The target was a lysozyme, a type of enzyme that cleaves bacterial cell walls. The site was a helical surface mixing charged and hydrophobic side chains, and the binder was a nanobody (VHH).

Target sequence: MTKTFNMSTLLSVLSRDEGRRLKPYLDTAGKTTIGVGRNLTDVGISEGECSLLLENDVMRSIMWLDRHLPWWRSLDAVRQRVIINMAFNMGRKLLTFANTLAAMQRGDYEAAANGMLASKWATQVGARAQRLASMMRTGAS

Starting nanobody: QLQLVESGGGLVQAGGSMRLSCAASRNVDVMSMGWHRQAPGKQRELVAKILLEFTFYADSVKGRFTISRDNTKNTVYLQMNSLKVEDTAVYYCAARTSFEGPTYWGQGTQVTVSS

Computed backbone of the complex, before any changes:
């Protein structure tokens, strides 16, 4: 025997009563909260939620690349992953890599990798920049 | 715009294995691709998904199911091992091409696991 509530109605009522906030805020107890009453401080996010956030953030980086650096689609799959990784990490600051990006676009992958490693970003992210530059230089994972 | 065609379903004995395929009408390399399933009288549920090198599995299938992708064939696979009667469902391929865009669905393929 199933004793059930109407899920759609409940979700609507909770959204109304809790509000729907897409940016973090402090609740009345001082806990960092987001969405429909989600207590980030004490509850956080689940593995499934984390996977969805990563998926959405990667796809957002791809949309950004399509808008600002559309030639990126002409790169091979390995180098596409490199530029996506960089866009994910630094956002619009990627555009400051003018010479490096020009080298990628013309297929001068040695120059592109050297430009990546010469940057302040490379110092900040360490081993990540080394791996990405190697992938850019060689076209291999 | 994007068409997805599932294949590989059918009847299998419990403990057996089966591989589902999902052929896409264009390149799947940078899409979020996945499998959902719907048993009779139940809601559709996520089974597995893949984006680039990242994979996710529902707890009920971890260790038994493996999602993979062959970009040269525009195809995503679901390898299902150690099948159980409760895995019986219609399996749907799903794809997302952008984070705010729609989910594209295949027509589904029936998987039936007999005891």
């Amino acid at each position: 025997m199933t004793k059930t509530f109407n899920m759609s109605t409940l979700l609507s009522v909770l959204s109304r009563d809790e509000g729907r906030r897409l940016k973090p805020y402090l609740d009345t107890a001082g806990k960092t909260t987001i969405g429909v009453g989600r207590n980030l401080t004490d509850v956080g996010i689940s593995e499934g939620e984390c996977s969805l956030l990563l998926e959405n953030d990667v796809m957002r980086s791809i949309m950004w690349l399509d808008r600002h650096l559309p030639w990126w689609r002409s790169l091979d799959a390995v180098r596409q992953r490199v530029i996506i990784n960089m866009a994910f990490n630094m956002g619009r600051k990627l555009l400051t890599f003018a010479n490096t990006l020009a080298a990628m676009q013309r297929g001068d992958y040695e120059a592109a990798a050297n430009g990546m490693l010469a940057s302040k970003w490379a110092t900040q992210v360490g081993a990540r920049a080394q791996r990405l530059a190697s992938m850019m230089r060689t076209g291999a994972s | 715009q994007l068409q997805l065609v599932e294949s590989g379903g059918g009847l299998v004995q419990a403990g057996g294995s089966m591989r589902l395929s999902c052929a896409a009408s264009r390149n799947v390399d940078v899409m979020s691709m996945g499998w959902h399933r719907q048993a009779p009288g139940k809601q559709r549920e996520l089974v597995a998904k893949i984006l680039l090198e990242f994979t996710f599995y529902a707890d009920s299938v971890k260790g038994r199911f493996t999602i993979s992708r062959d970009n040269t064939k525009n195809t995503v696979y679901l390898q299902m091992n150690s099948l159980k009667v409760e895995d019986t469902a219609v399996y749907y391929c799903a794809a997302r091409t952008s984070f705010e865009g729609p989910t594209y669905w295949g027509q589904g393929t029936q998987v039936t696991v007999s005891s």

All structures and binding effects here came from computation rather than measurement. Numbering is sequential along each chain, not by an antibody scheme. Every mutation was in the binder, and each step was built on and compared with the running best.

## Step 1: Ser32→Asn/Arg96→His

Ser32 in CDR1 hydrogen-bonded to target Glu55. Arg96 in CDR3 formed a salt bridge with that glutamate, hydrogen-bonded to target Asn56 and lay against target Met59. As far as predicted binding went, the pair was detrimental.

No reliable pose emerged. Histidine is shorter than arginine and mostly neutral, so a lost salt bridge was plausible, though Asn32 may also have contributed.

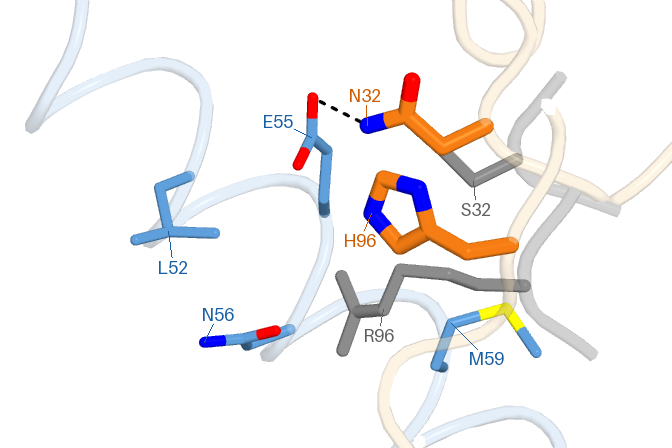
Ser32→Asn/Arg96→His near target Glu55, Asn56 and Met59, with old side chains gray, new ones orange and target residues blue. Only one of the repeated predictions is pictured each time, with dashes for its possible hydrogen bonds; a bond that most other predictions lack is treated as absent in the text.

## Step 2: Ser32→Thr/Phe54→Leu

Ser32 sat against target Glu55, and Phe54 in CDR2 rested on target Leu54. Predicted affinity worsened.

The variant could not be placed with confidence. Threonine kept a hydroxyl, but its extra methyl may have crowded the glutamate, or leucine may have covered less surface than the ring.

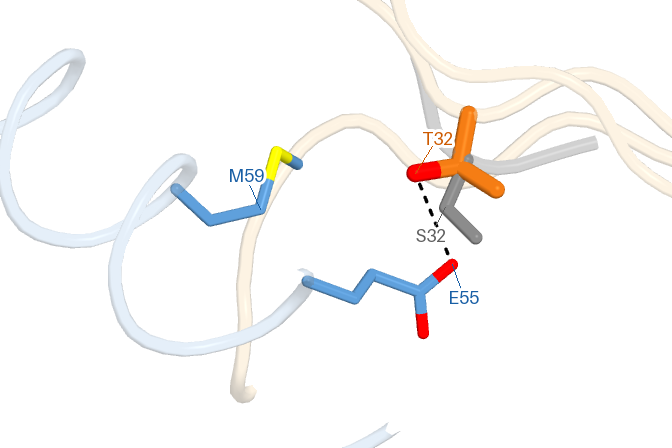
Ser32→Thr beside target Glu55 and Met59.

## Step 3: Ser32→Ile/Ser98→Phe

Ser32 supplied its hydrogen bond to target Glu55, while Ser98 in CDR3 only grazed target Met59. This variant was dropped, as it was predicted to bind worse.

Its binding geometry was uncertain. An isoleucine side chain cannot hydrogen-bond to a carboxylate, and either bulkier residue could have lacked room.

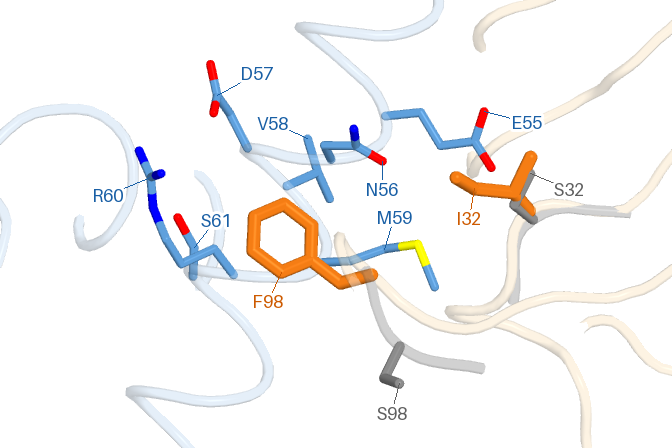
Ser32→Ile/Ser98→Phe overlaid on the earlier pose, along target Glu55 through Ser61.

## Step 4: Val30→Tyr/Glu53→Tyr

Val30 in CDR1 lightly brushed target Ile62, Trp72 and Arg73, and Glu53 in CDR2 made a salt bridge with target Arg81. The substitutions reduced computed affinity.

There was no dependable pose to inspect. Removing the charge opposite target Arg81 was a likely cost, which left the effect of Tyr30 unknown.

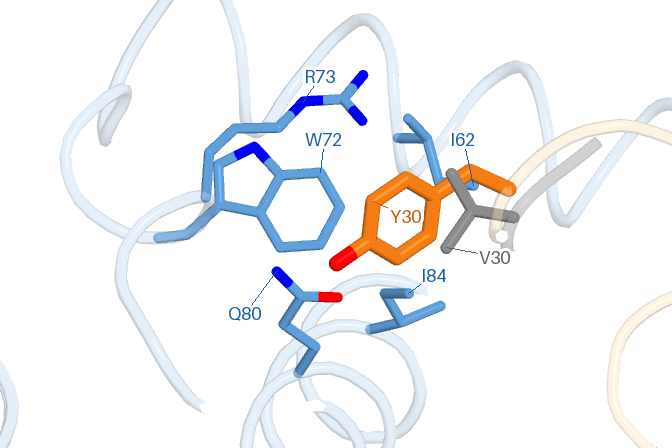
Val30→Tyr overlaid on the earlier pose, near target Ile62, Trp72 and Ile84.

## Step 5: Phe56→Gly/Arg96→Tyr

Phe56 in CDR2 covered target Gly48 and Ser51, while Arg96 engaged target Glu55, Asn56 and Met59. Adding these mutations was expected to make binding weaker.

The complex was poorly defined. Glycine removed a whole packing surface and tyrosine removed a positive charge, and either could have explained the loss.

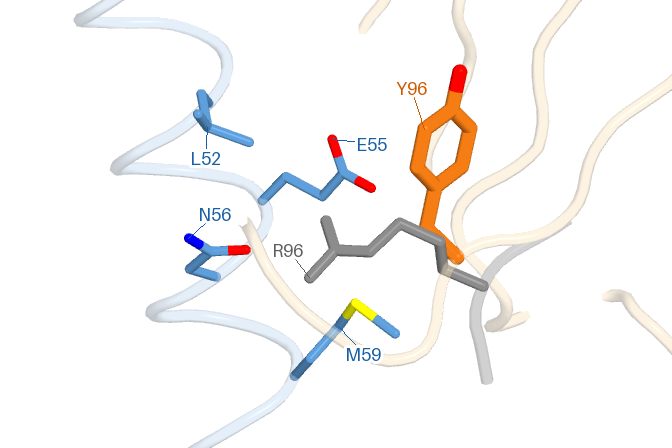
Arg96→Tyr overlaid on the earlier pose, near target Glu55, Asn56 and Met59.

## Step 6: Asp29→Glu/Arg96→Asn

Asp29 in CDR1 made marginal contact with target Gln80, and Arg96 paired with target Glu55. For modelled binding, the combination was detrimental, so the starting design remained the running best.

No trustworthy contacts were available. Short, neutral asparagine seemed a poor substitute for arginine, although the longer acid at position 29 could not be cleared of blame.

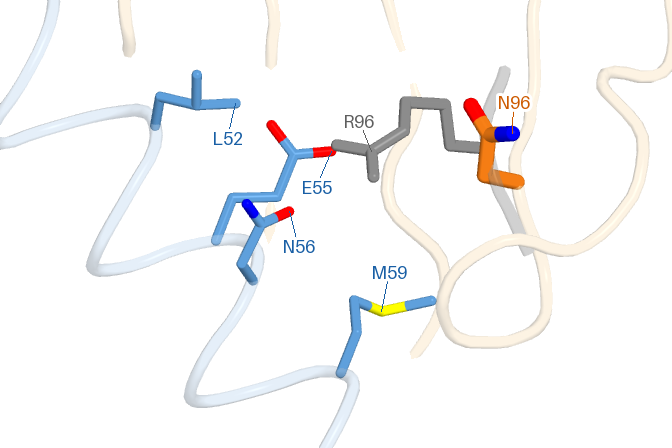
Arg96→Asn near target Glu55, Asn56 and Met59.

## Step 7: Phe99→His/Glu100→Leu

In CDR3, Phe99 lay across target Asn56, Met59, Arg60 and Met63, while Glu100 had no consistent partner on the target. Predicted affinity improved, and this became the running best.

His99 kept the same neighbours, and Leu100 reached target Met63. Leucine suits methionine's nonpolar side chain, so that contact may have helped, but neither mutation was tested alone.

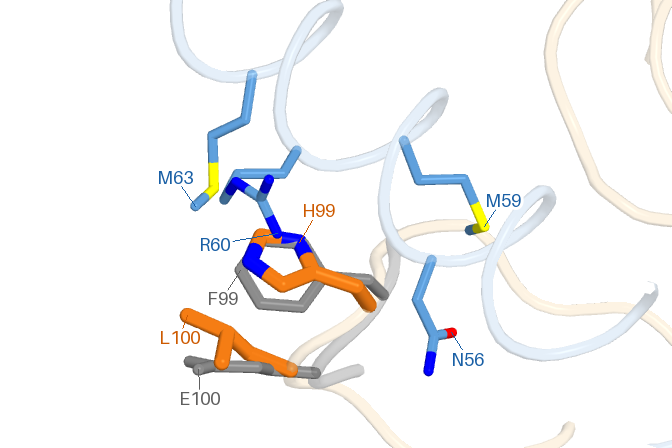
Phe99→His/Glu100→Leu with target Asn56, Met59, Arg60 and Met63.

## Step 8: Asp29→Gly

Asp29 still only skimmed target Gln80. The glycine variant was predicted to bind far worse and was dropped.

It had no convincing pose, and the faint original contact did not explain so large a loss. Glycine may have loosened CDR1, or the negative charge may have mattered at longer range.

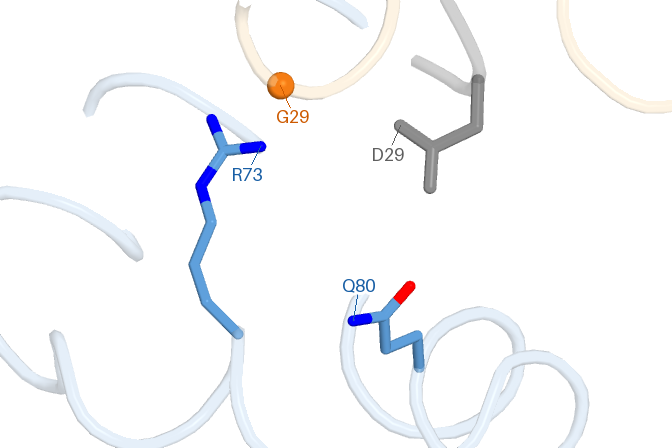
Asp29→Gly overlaid on the earlier pose, near target Arg73 and Gln80.

## Step 9: Leu52→Val/Phe56→Leu

In CDR2, Leu52 touched target Ile84, and Phe56 spread over target Glu47, Gly48 and Ser51. The substitutions sharply reduced predicted affinity.

Placement on the target became unreliable. Both side chains shrank and may have left gaps. A flat ring probably suited the shallow surface around target Gly48, consistent with step 5, though Phe56 was never mutated alone.

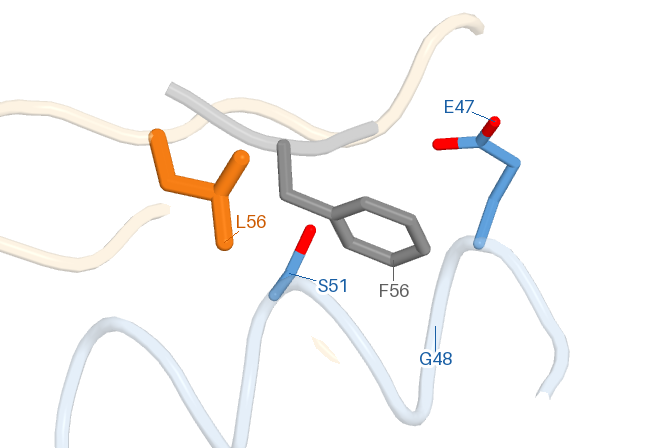
Phe56→Leu against target Glu47, Gly48 and Ser51.

## Step 10: Val30→Phe/His99→Phe

Val30 had only glancing contact with target Ile62, Trp72 and Arg73, and His99 rested on target Asn56, Met59, Arg60 and Met63. Adding these mutations was expected to make binding tighter, and both were carried forward.

Phe30 settled against target Ile62, Trp72, Gln80 and Ile84. The restored Phe99 contacted target Asn56, Met59 and Arg60, but neither it nor Leu100 now engaged target Met63. Filling the largely hydrophobic patch beside position 30 was a plausible benefit, though it could not be separated from the reversion.

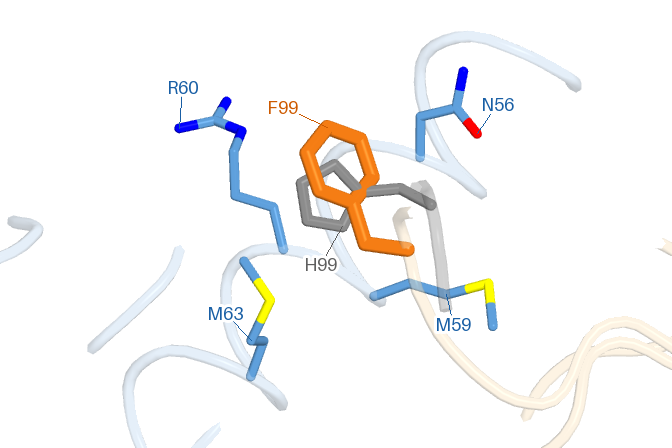
His99→Phe with target Asn56, Met59, Arg60 and Met63.

## Step 11: Phe30→Trp/Phe99→Glu

Phe30 occupied the patch around target Trp72, and Phe99 leaned on target Asn56, Met59 and Arg60. As far as computed binding went, the pair was strongly detrimental.

No clear binding mode remained. Tryptophan may have been too large, or glutamate may have put a charge where a ring had covered nonpolar surface.

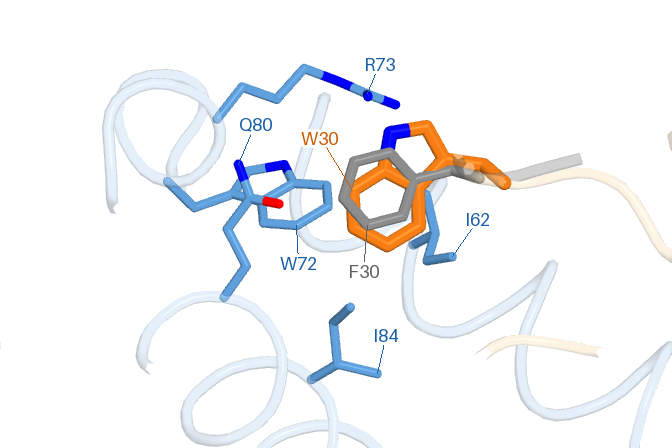
Phe30→Trp among target Ile62, Trp72, Arg73, Gln80 and Ile84.

## Step 12: Phe30→Leu

Phe30, in contact with target Ile62, Trp72, Gln80 and Ile84, was now mutated alone. Predicted affinity improved, giving a new running best.

Leu30 retained only target Trp72, but binder Asp29 gained a salt bridge with target Arg81. Binder framework Arg69 also came close to that arginine, a potentially repulsive pairing. The smaller side chain may have let CDR1 shift, with the new salt bridge outweighing both the repulsion and the lost packing.

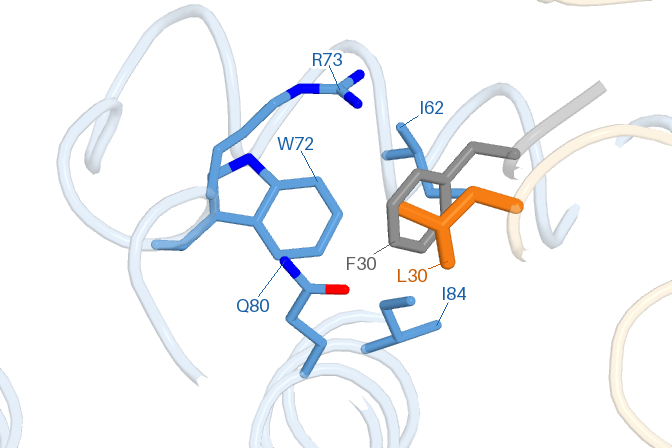
Phe30→Leu among target Ile62, Trp72, Arg73, Gln80 and Ile84.

## Step 13: Ser32→Trp/Lys49→Trp

Ser32 hydrogen-bonded to target Glu55, while Lys49 in CDR2 formed a salt bridge with it and touched target Ser51. This variant was dropped, with far worse predicted binding.

It could not be positioned reliably. Two large rings probably crowded the glutamate while depriving it of a hydroxyl and a countercharge.

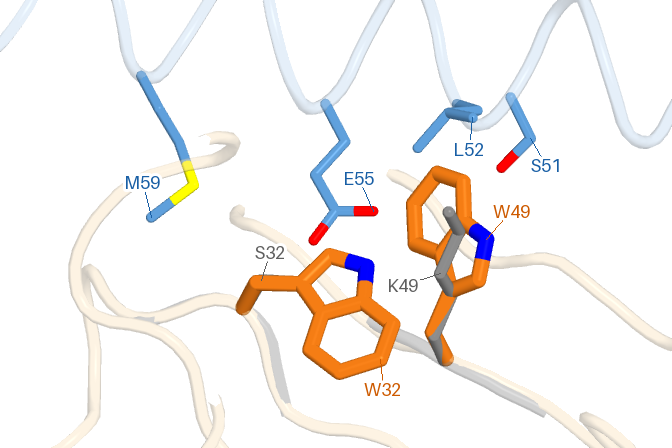
Ser32→Trp/Lys49→Trp overlaid on the earlier pose, near target Ser51, Glu55 and Met59.

## Step 14: Leu52→Tyr/Arg96→Lys

Leu52 now lay against target Arg81, and Arg96 still held target Glu55, Asn56 and Met59. The substitutions greatly reduced modelled affinity.

The pose was too uncertain to interpret. Tyrosine may have been too bulky, or lysine may have failed to reproduce arginine's interactions despite keeping its charge.

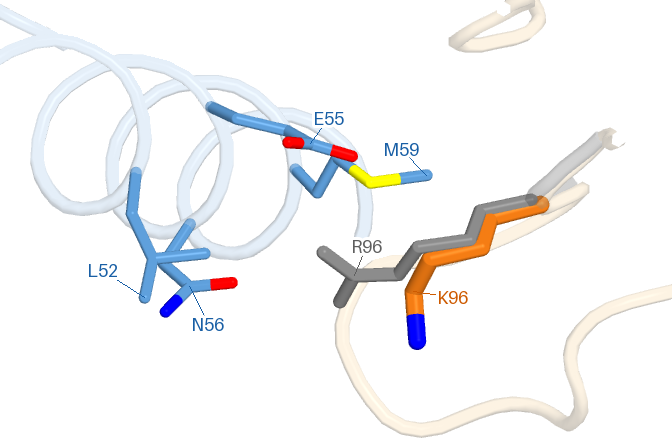
Arg96→Lys overlaid on the earlier pose, near target Glu55, Asn56 and Met59.

## Step 15: Arg96→Lys

Arg96, with its salt bridge to target Glu55, hydrogen bond to Asn56 and contact with Met59, was changed by itself. The mutation was expected to make binding much weaker and was not kept.

Lys96 still touched target Met59 but lost both polar interactions. This suggested that charge was not enough: arginine's longer reach and flat guanidinium group probably let it engage both polar partners at once.

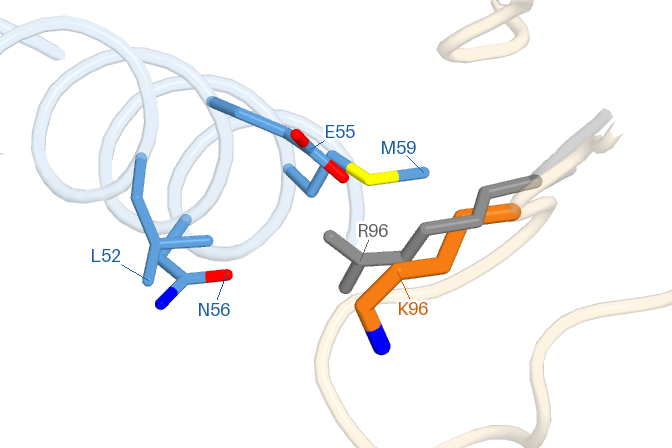
Arg96→Lys with target Leu52, Glu55, Asn56 and Met59.

## The final design

The overall best came from step 12 and differed from the start by Val30→Leu/Glu100→Leu. It was predicted to bind far better than the starting nanobody, with moderate confidence in the modelled interface.

Final nanobody: QLQLVESGGGLVQAGGSMRLSCAASRNVDLMSMGWHRQAPGKQRELVAKILLEFTFYADSVKGRFTISRDNTKNTVYLQMNSLKVEDTAVYYCAARTSFLGPTYWGQGTQVTVSS

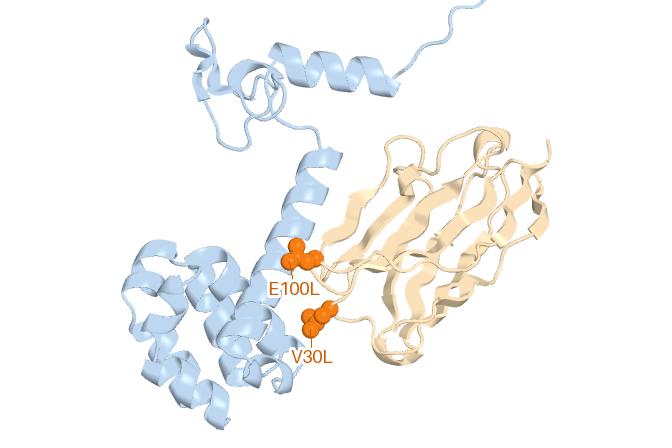
The final complex, with the target pale blue, the binder pale orange and the side chains changed from the start as orange spheres.

## What this target wants

The predictions favored a polar network around target Glu55, made of the binder's small Ser32, positive Lys49 and Arg96. The evidence was clearest for Arg96, where even lysine fell well short. Ser32 and Lys49 were changed only in double mutants, all predicted to bind worse.

Opposite target Arg81, the favored design carried acids at binder positions 29 and 53. Its packing came from leucines at 51 and 52 and aromatic rings at 54, 56 and 99. At binder position 30, beside target Trp72, a medium-sized leucine was preferred to phenylalanine despite touching less of the target. Leu100 was retained, but it ended without a steady contact and its own contribution was unresolved.

The predictions argued against glycine at 29 or replacing Arg96 and, less directly, against adding bulk around target Glu55 or trimming the hydrophobic side chains of CDR2.